Designing a minibinder against the copper chaperone PCu(A)C

The target, bacterial PCu(A)C or possibly one domain of it: MKLNDRITVLFAGLYFSFACNAIAAGESAFQIENPWVREAPPMASMLAGYLMIKNTTDSVAMLIGVSSPEFRKVEMHRTELVNGLARMARKESIEVPANGVLEFEPGSYHLMLMMPTTPLSTGDTVSFRFDFEGGRSLDVTAPVKRAESSN

The starting binder, 66 residues long: MKKYETAEEIIKDWASFLKEIGIGKELAEKKKESHNGPPVKEMRKILKKLLGEKNFKKLIKLLKEQ

Predicted starting complex, target first:
Amino acid sequence: MKLNDRITVLFAGLYFSFACNAIAAGESAFQIENPWVREAPPMASMLAGYLMIKNTTDSVAMLIGVSSPEFRKVEMHRTELVNGLARMARKESIEVPANGVLEFEPGSYHLMLMMPTTPLSTGDTVSFRFDFEGGRSLDVTAPVKRAESSN
Amino acid sequence: MKKYETAEEIIKDWASFLKEIGIGKELAEKKKESHNGPPVKEMRKILKKLLGEKNFKKLIKLLKEQ
């Protein structure tokens, strides 16, 4: 009688734990990895943000917007060569390949973070919301780092 | 922002930043077609105030050497 009561309690606890983990693991569609913000040079009114977006779904995803309460304006930009000259090109939306990644990195795609509402320095954090076509959104925080300490 | 000790360090950080975001050439050449990006004219004014004319010219040289 005593042994059966202990076995029953342990079994119920084990079931609950497994069920919670399985449900959480099966719901991830988009993931933000290694988000960071480059600390601005002195007196700059803008910063640059970098990250990787993973799309774990079998469908192409469209990143259609990014926002942050720490900035008055956030845009998605790509550095492009036009006639051998680097220039910035704004992107209103960007594809994230099915079962693939979108990389924001220096010299390529970046978040242009304009008119910070408070001064931002190395060690501070920035909150972002990433909006995807179809109504999905992700919220992340990113550290501000010096350019020389970027990974 | 206490990471800088010299004007040269500030100039290098600005040059690196402007190259990363792809406006180094626009800023160096005074082109104004970037209505979807940061205002180049205002950035030039700020940089001239920050650096002074001599150091601003050094920044422009670095940006043209890409």

The site spans target strands bearing Arg38, Met46, Leu47, Tyr50, Glu75, Leu85 to Met88, His110 and Met112, and loops that include Pro41 to Ala44, Pro106 and Gly107. Nothing here is measured: all structures and outcomes come from a prediction model. Each candidate makes a few changes to the binder and is compared with the reference, the best design so far.

Q: What happens with arginine in place of Lys2, arginine in place of Pro39 and threonine in place of Met43?

A: The modelled interface improves, and this becomes the reference. Pro39, in helix 3, had no steady contact, whereas Arg39 lies against target Met46 and Met88 and forms a salt bridge with target Glu75. That is a plausible source of the gain, though it is not isolated. Binder Thr43 largely withdraws from target Met46, Arg2 sits near the like-charged target Arg146, and binder Asn36 gains a hydrogen bond to the target's Met88 backbone.

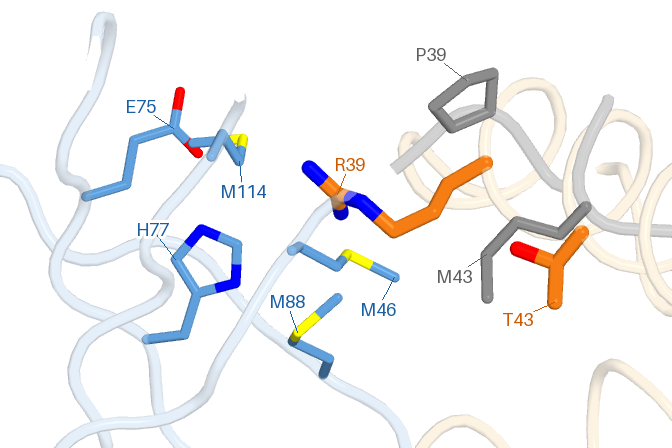
Arginine in place of Pro39 and threonine in place of Met43 near target Met46, Glu75 and Met88, with old side chains gray, new ones orange and target residues blue. Each close-up shows one of several predicted models, with close polar atoms joined by dashes; a bond that most other predictions lack is treated as absent in the text.

Q: How about lysine in place of Ser16, valine in place of Glu20 and aspartate in place of Glu26?

A: The candidate ranks worse. In helix 1, Ser16 hydrogen-bonded to target Arg38, while Glu20 paired with that arginine's charge and hydrogen-bonded to target Tyr50. Lys16 contacts target Ser150 instead, and valine cannot make those side-chain bonds. The shorter Asp26 also loses contact with target Arg87.

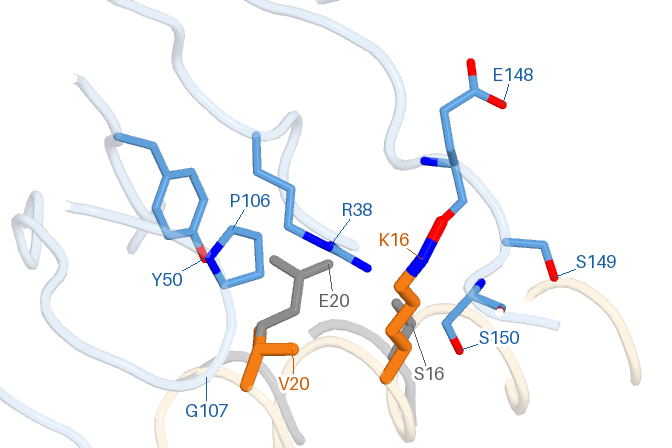
Valine in place of Glu20 and lysine in place of Ser16, with target Arg38, Tyr50, Pro106 and Ser150.

Q: What comes of glutamate in place of both His35 and Lys57?

A: The ranking is about the same, so the reference stays. His35, in a loop, only grazed target Met88 to Arg90, and neither glutamate finds a steady partner. Binder Asn36 loses its hydrogen bond without an evident net cost.

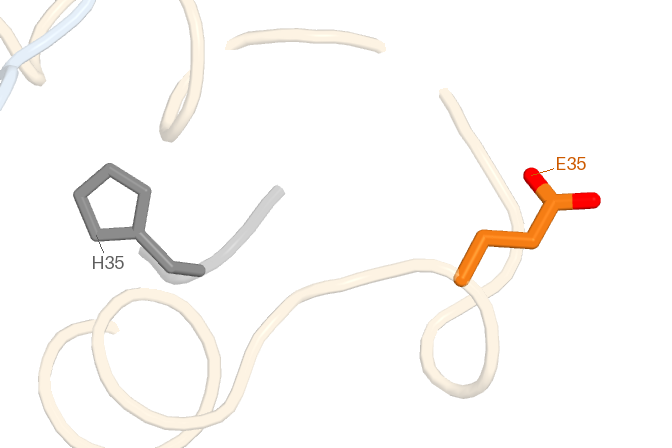
Glutamate in place of His35, with the old binder laid onto the new pose and no target residue near enough to draw.

Q: And leucine in place of Ile23, with aspartate in place of Glu33?

A: This candidate is predicted to bind more tightly, and both changes are kept. Leu23, in helix 2, rests on target Met88 as isoleucine did, and loop position 33 has no steady contact either way. Leucine may suit the helix or the methionine better, but the contacts do not explain the gain.

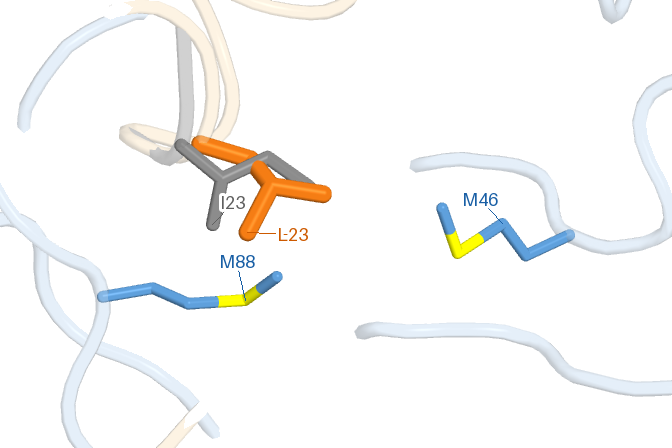
Leucine in place of Ile23 beside target Met46 and Met88.

Q: What follows from asparagine in place of Glu26, arginine in place of Glu29 and lysine in place of Leu50?

A: The modelled interface deteriorates sharply. Asn26 trades contact with target Arg87 for a hydrogen bond to the target's Ala86 backbone, and Arg29 settles against target Leu85. Lys50, in helix 3, keeps target Met43 but loses Pro42, as binder Trp14 does too. Binder Gly22 and Asn36 lose their bonds to the target's Met88 backbone, so both ends of the interface seem to loosen.

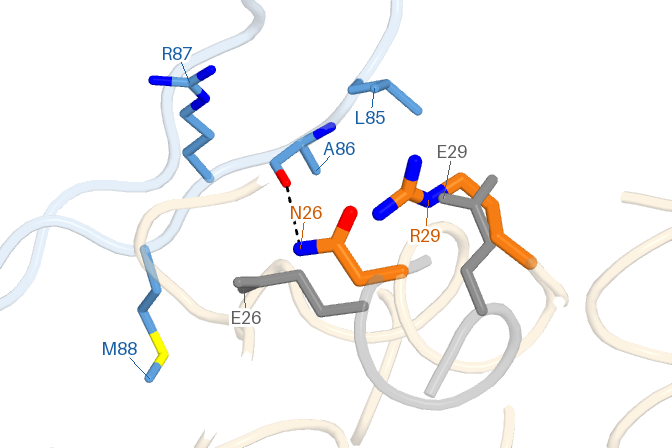
Asparagine in place of Glu26 and arginine in place of Glu29 beside target Leu85 to Met88.

Q: How does the binder fare with threonine in place of Glu20 and lysine in place of Asn36?

A: It is expected to be a much weaker binder. Thr20 retains contact with target Pro106 and Gly107, but, short and uncharged, gives up target Arg38 and Tyr50. Lys36 loses the hydrogen bond to target Met88. A new salt bridge from binder Glu29 to target Arg87 does not compensate.

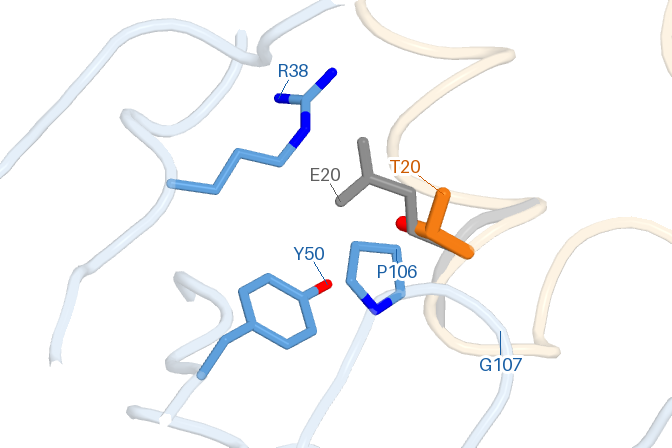
Threonine in place of Glu20, with target Arg38, Tyr50, Pro106 and Gly107.

Q: What about proline in place of Phe17, tyrosine in place of Gly22 and arginine in place of Lys25?

A: The candidate ranks far worse and cannot be placed reliably on the target. Phe17 lay among target Arg38, Pro41, Met46 and Leu47, Gly22 bonded to the target's Met88 backbone, and Lys25 touched target Leu85. Proline probably disrupts helix 1, and tyrosine may not fit the loop, but their effects cannot be separated.

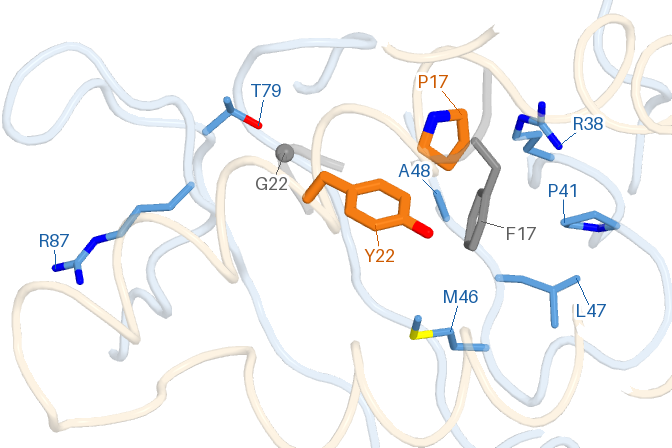
Proline in place of Phe17 and tyrosine in place of Gly22, laid onto the earlier pose near target Arg38, Pro41, Met46 and Arg87.

Q: What do asparagine in place of Lys30 and glutamate in place of His35 do?

A: The result is superior by the score and becomes the reference. Where histidine only brushed the target, Glu35 forms a salt bridge with target Arg87. Position 30 has no steady contact before or after. Glu35 found no partner in the earlier candidate, so any benefit seems to depend on its surroundings, perhaps including the removal of Lys30's positive charge.

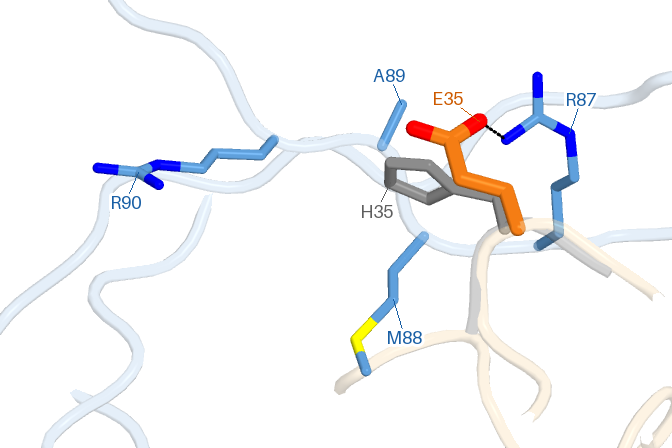
Glutamate in place of His35 beside target Arg87 to Arg90.

Q: What is the effect of glutamine in place of Glu26 and asparagine in place of Glu29?

A: Binding is predicted to be weaker. Gln26 still lies against target Arg87, and position 29 still just skims target Leu85, but binder Gly22 and Asn36 lose their bonds to target Met88. Removing negative charge near the arginine may unsettle this edge.

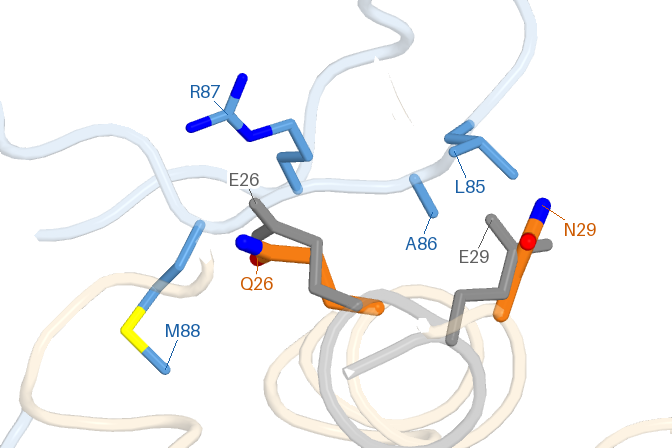
Glutamine in place of Glu26 and asparagine in place of Glu29 along target Leu85 to Met88.

Q: And if glutamine in place of Glu26 comes with glutamate in place of Lys12?

A: This pair ranks worse. Position 12 has no steady contact in either form, Gln26 keeps touching target Arg87, and binder Asn36 again loses its bond. The shared change suggests that charge at position 26 matters, without proving it.

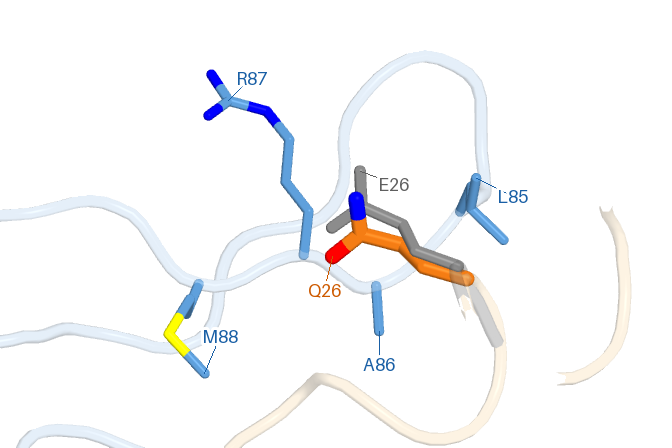
Glutamine in place of Glu26 near target Leu85 to Met88.

Q: What results from tyrosine in place of Phe17 and arginine in place of Glu20?

A: The candidate is far inferior by the score, and its position on the target is uncertain. Tyrosine would bring a hydroxyl into phenylalanine's largely nonpolar niche, while arginine would face target Arg38 with a like charge where a salt bridge stood. Either could be responsible.

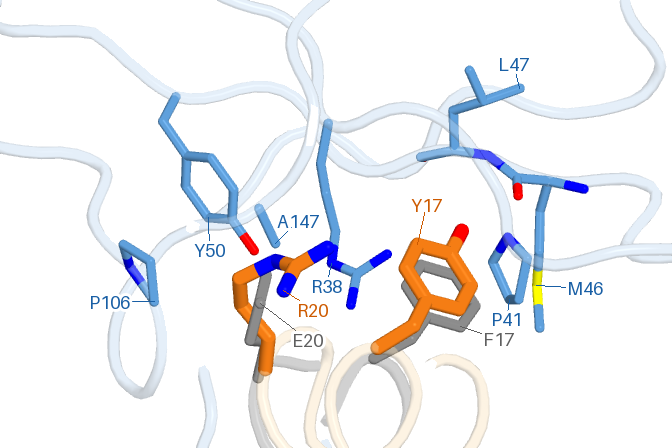
Arginine in place of Glu20 and tyrosine in place of Phe17, laid onto the earlier pose near target Arg38, Met46, Leu47 and Tyr50.

Q: How do asparagine in place of Glu29 and proline in place of Ser34 fare?

A: The modelled interface holds about level, and the reference stays. Position 29 remains at the fringe of target Leu85, and position 34 has no steady contact. Binder Glu26 and Asp33 gain salt bridges to target Arg87, and binder Glu35 bonds to the target's Arg90 backbone, to no net benefit. Tolerance of Asn29 here adds to the suspicion on Gln26.

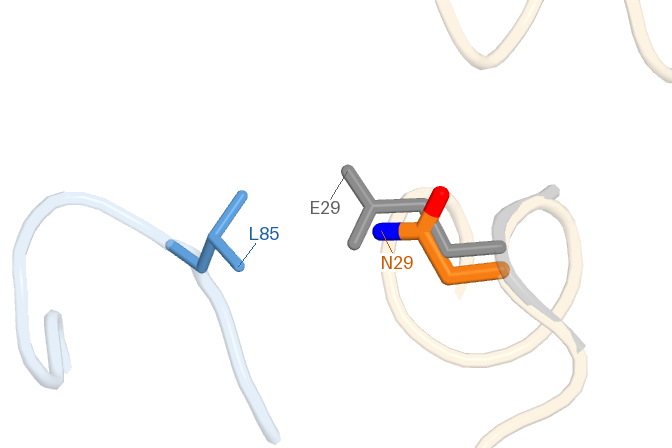
Asparagine in place of Glu29 beside target Leu85.

Q: What happens with aspartate in place of Glu5, histidine in place of Asp13 and lysine in place of Glu26?

A: Much weaker binding is predicted. Asp13, in helix 1, held target Arg38 through a salt bridge and a backbone hydrogen bond and lay against target Pro41, whereas histidine scarcely reaches either. Lys26 puts positive charge beside target Arg87, and position 5 stays marginal. Both target arginines thus lose an acidic neighbor, a likely cause.

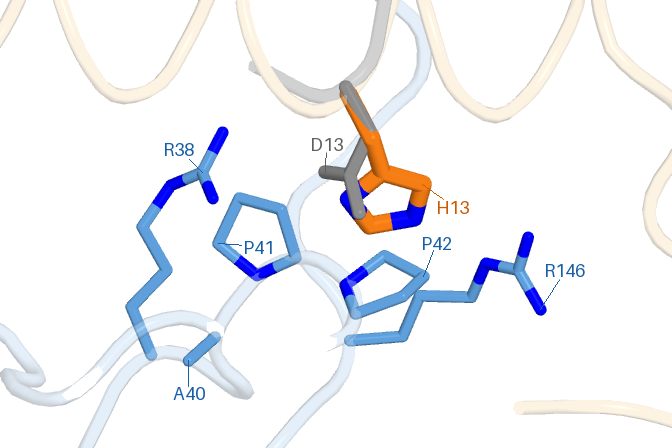
Histidine in place of Asp13 near target Arg38, Pro41 and Arg146.

Q: What about histidine in place of Asp13 alongside tyrosine in place of Arg2?

A: The modelled interface deteriorates. Tyr2, unlike the arginine, engages the target, lying on its Pro42 and Met43 and bonding to the latter's backbone. His13 touches target Pro41 and hydrogen-bonds to target Arg38, but the salt bridge is gone, which may outweigh the new contacts.

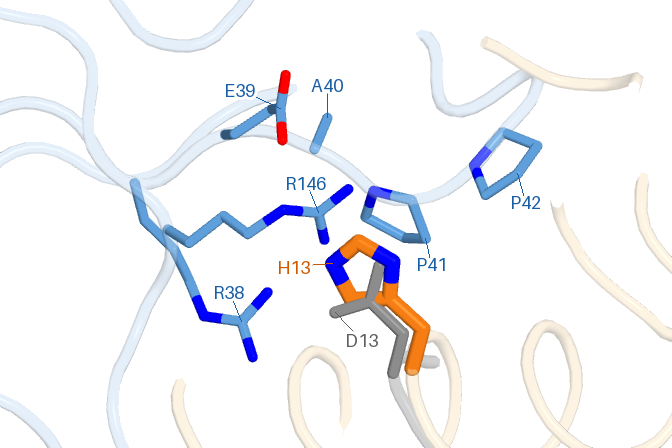
Histidine in place of Asp13 beside target Arg38 to Pro42.

Q: What comes of alanine in place of Ile10 and lysine in place of Leu50?

A: A weaker binder is expected. Ala10 still meets target Pro42, with a smaller side chain, and Lys50 again loses that proline. Binder Ile46 also leaves target Met43, and binder Arg39 leaves target Met46. This nonpolar stretch appears to prefer substantial, uncharged partners.

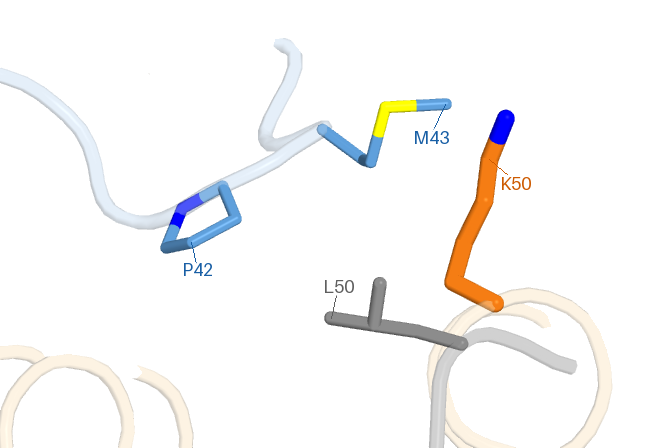
Lysine in place of Leu50 near target Pro42 and Met43.

Q: And alanine in place of Ile21, with tyrosine in place of Leu23?

A: The candidate ranks far worse. Ile21, in helix 1, pressed against target His110 and Met112, which alanine hardly reaches. Tyr23 maintains contact with target Met88, and binder Gly22 gains a backbone bond to target Arg87. A gap at position 21 is a likely cost, though the bulkier tyrosine may contribute.

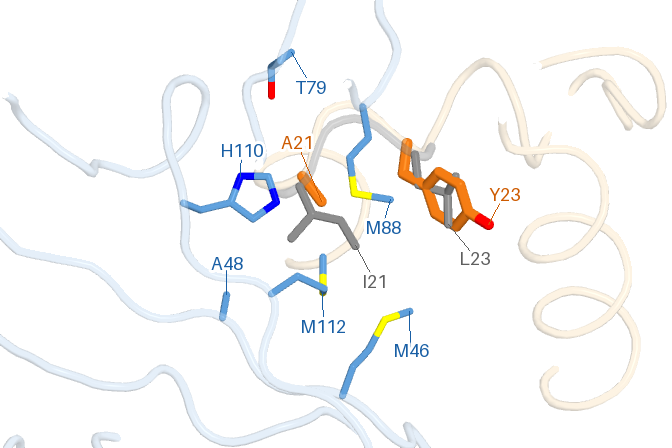
Alanine in place of Ile21 and tyrosine in place of Leu23, with target Met88, His110 and Met112.

Q: What follows from glutamine in place of Asn36 and isoleucine in place of Arg39?

A: It is inferior by the score. Ile39 preserves contact with target Met46 and Met88 but cannot form the salt bridge to target Glu75. Gln36 and binder Gly22 both lose their bonds to target Met88. Binder Glu29 gains a salt bridge to target Arg87, although binder Lys31 brings a like charge close.

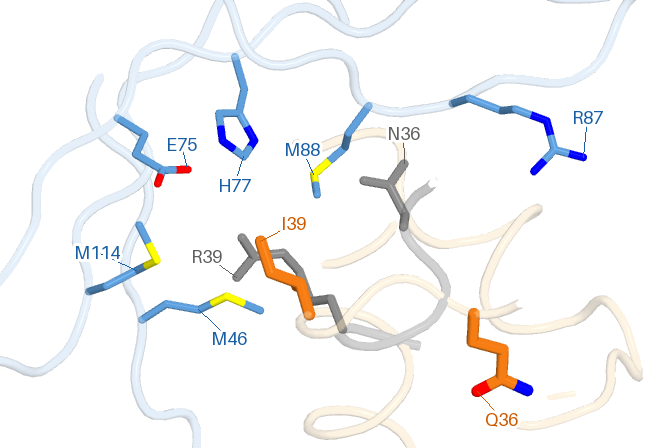
Isoleucine in place of Arg39 and glutamine in place of Asn36, with target Met46, Glu75 and Met88.

Q: How does aspartate in place of Glu35 fare with asparagine in place of Arg39?

A: The modelled interface deteriorates greatly. Neither shorter side chain holds a steady contact. Asp35 loses target Arg87, while Asn39 loses target Glu75, Met46 and Met88. Beside the milder result with isoleucine, this suggests that arginine's nonpolar stem matters as well as its charge, though the accompanying changes differ.

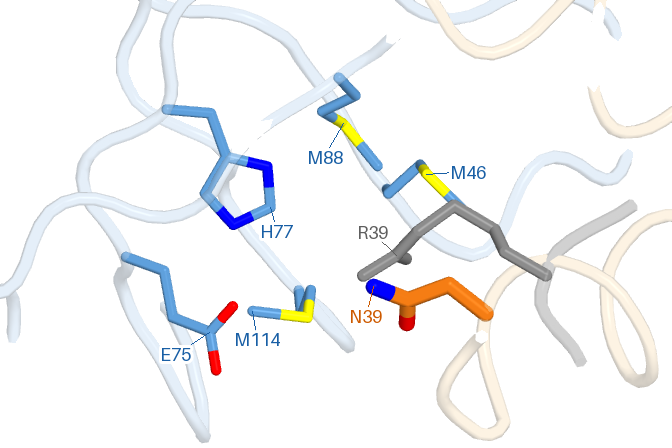
Asparagine in place of Arg39, with target Met46, Glu75 and Met88.

The best design overall carries Arg2, Leu23, Asn30, Asp33, Glu35, Arg39 and Thr43. It ranks far better than the start, and its interface is predicted with confidence.

Its sequence: MRKYETAEEIIKDWASFLKEIGLGKELAENKKDSENGPRVKETRKILKKLLGEKNFKKLIKLLKEQ

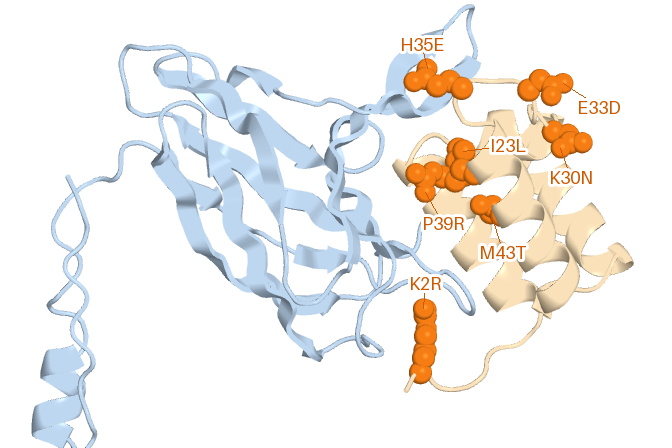
The whole final complex, with the target pale blue, the binder pale orange and side chains that differ from the start as orange spheres.

Since the changes came in groups, the lessons for single positions are inferences. The predictions favor acidic partners for the target's arginines: binder Asp13 and Glu20, joined by Ser16, around Arg38, and binder Glu26 and Glu35 beside Arg87. They favor a long, positive side chain at binder position 39, crossing target Met46 and Met88 to reach Glu75.

They also favor nonpolar cover: binder Phe17 against target Pro41, Met46 and Leu47, binder Ile21 against target His110 and Met112, binder Leu23 against target Met88, and binder Ile10, Trp14, Ile46 and Leu50 around the target's loop from Pro41 to Ala44. Binder Gly22 and Asn36 add bonds to the target's Met88 backbone. The predictions argue against positive charge at binder positions 20, 26 and 50, neutralizing Asp13, Glu20 or Glu26, shrinking positions 10, 21 or 39, and putting proline or tyrosine in place of Phe17.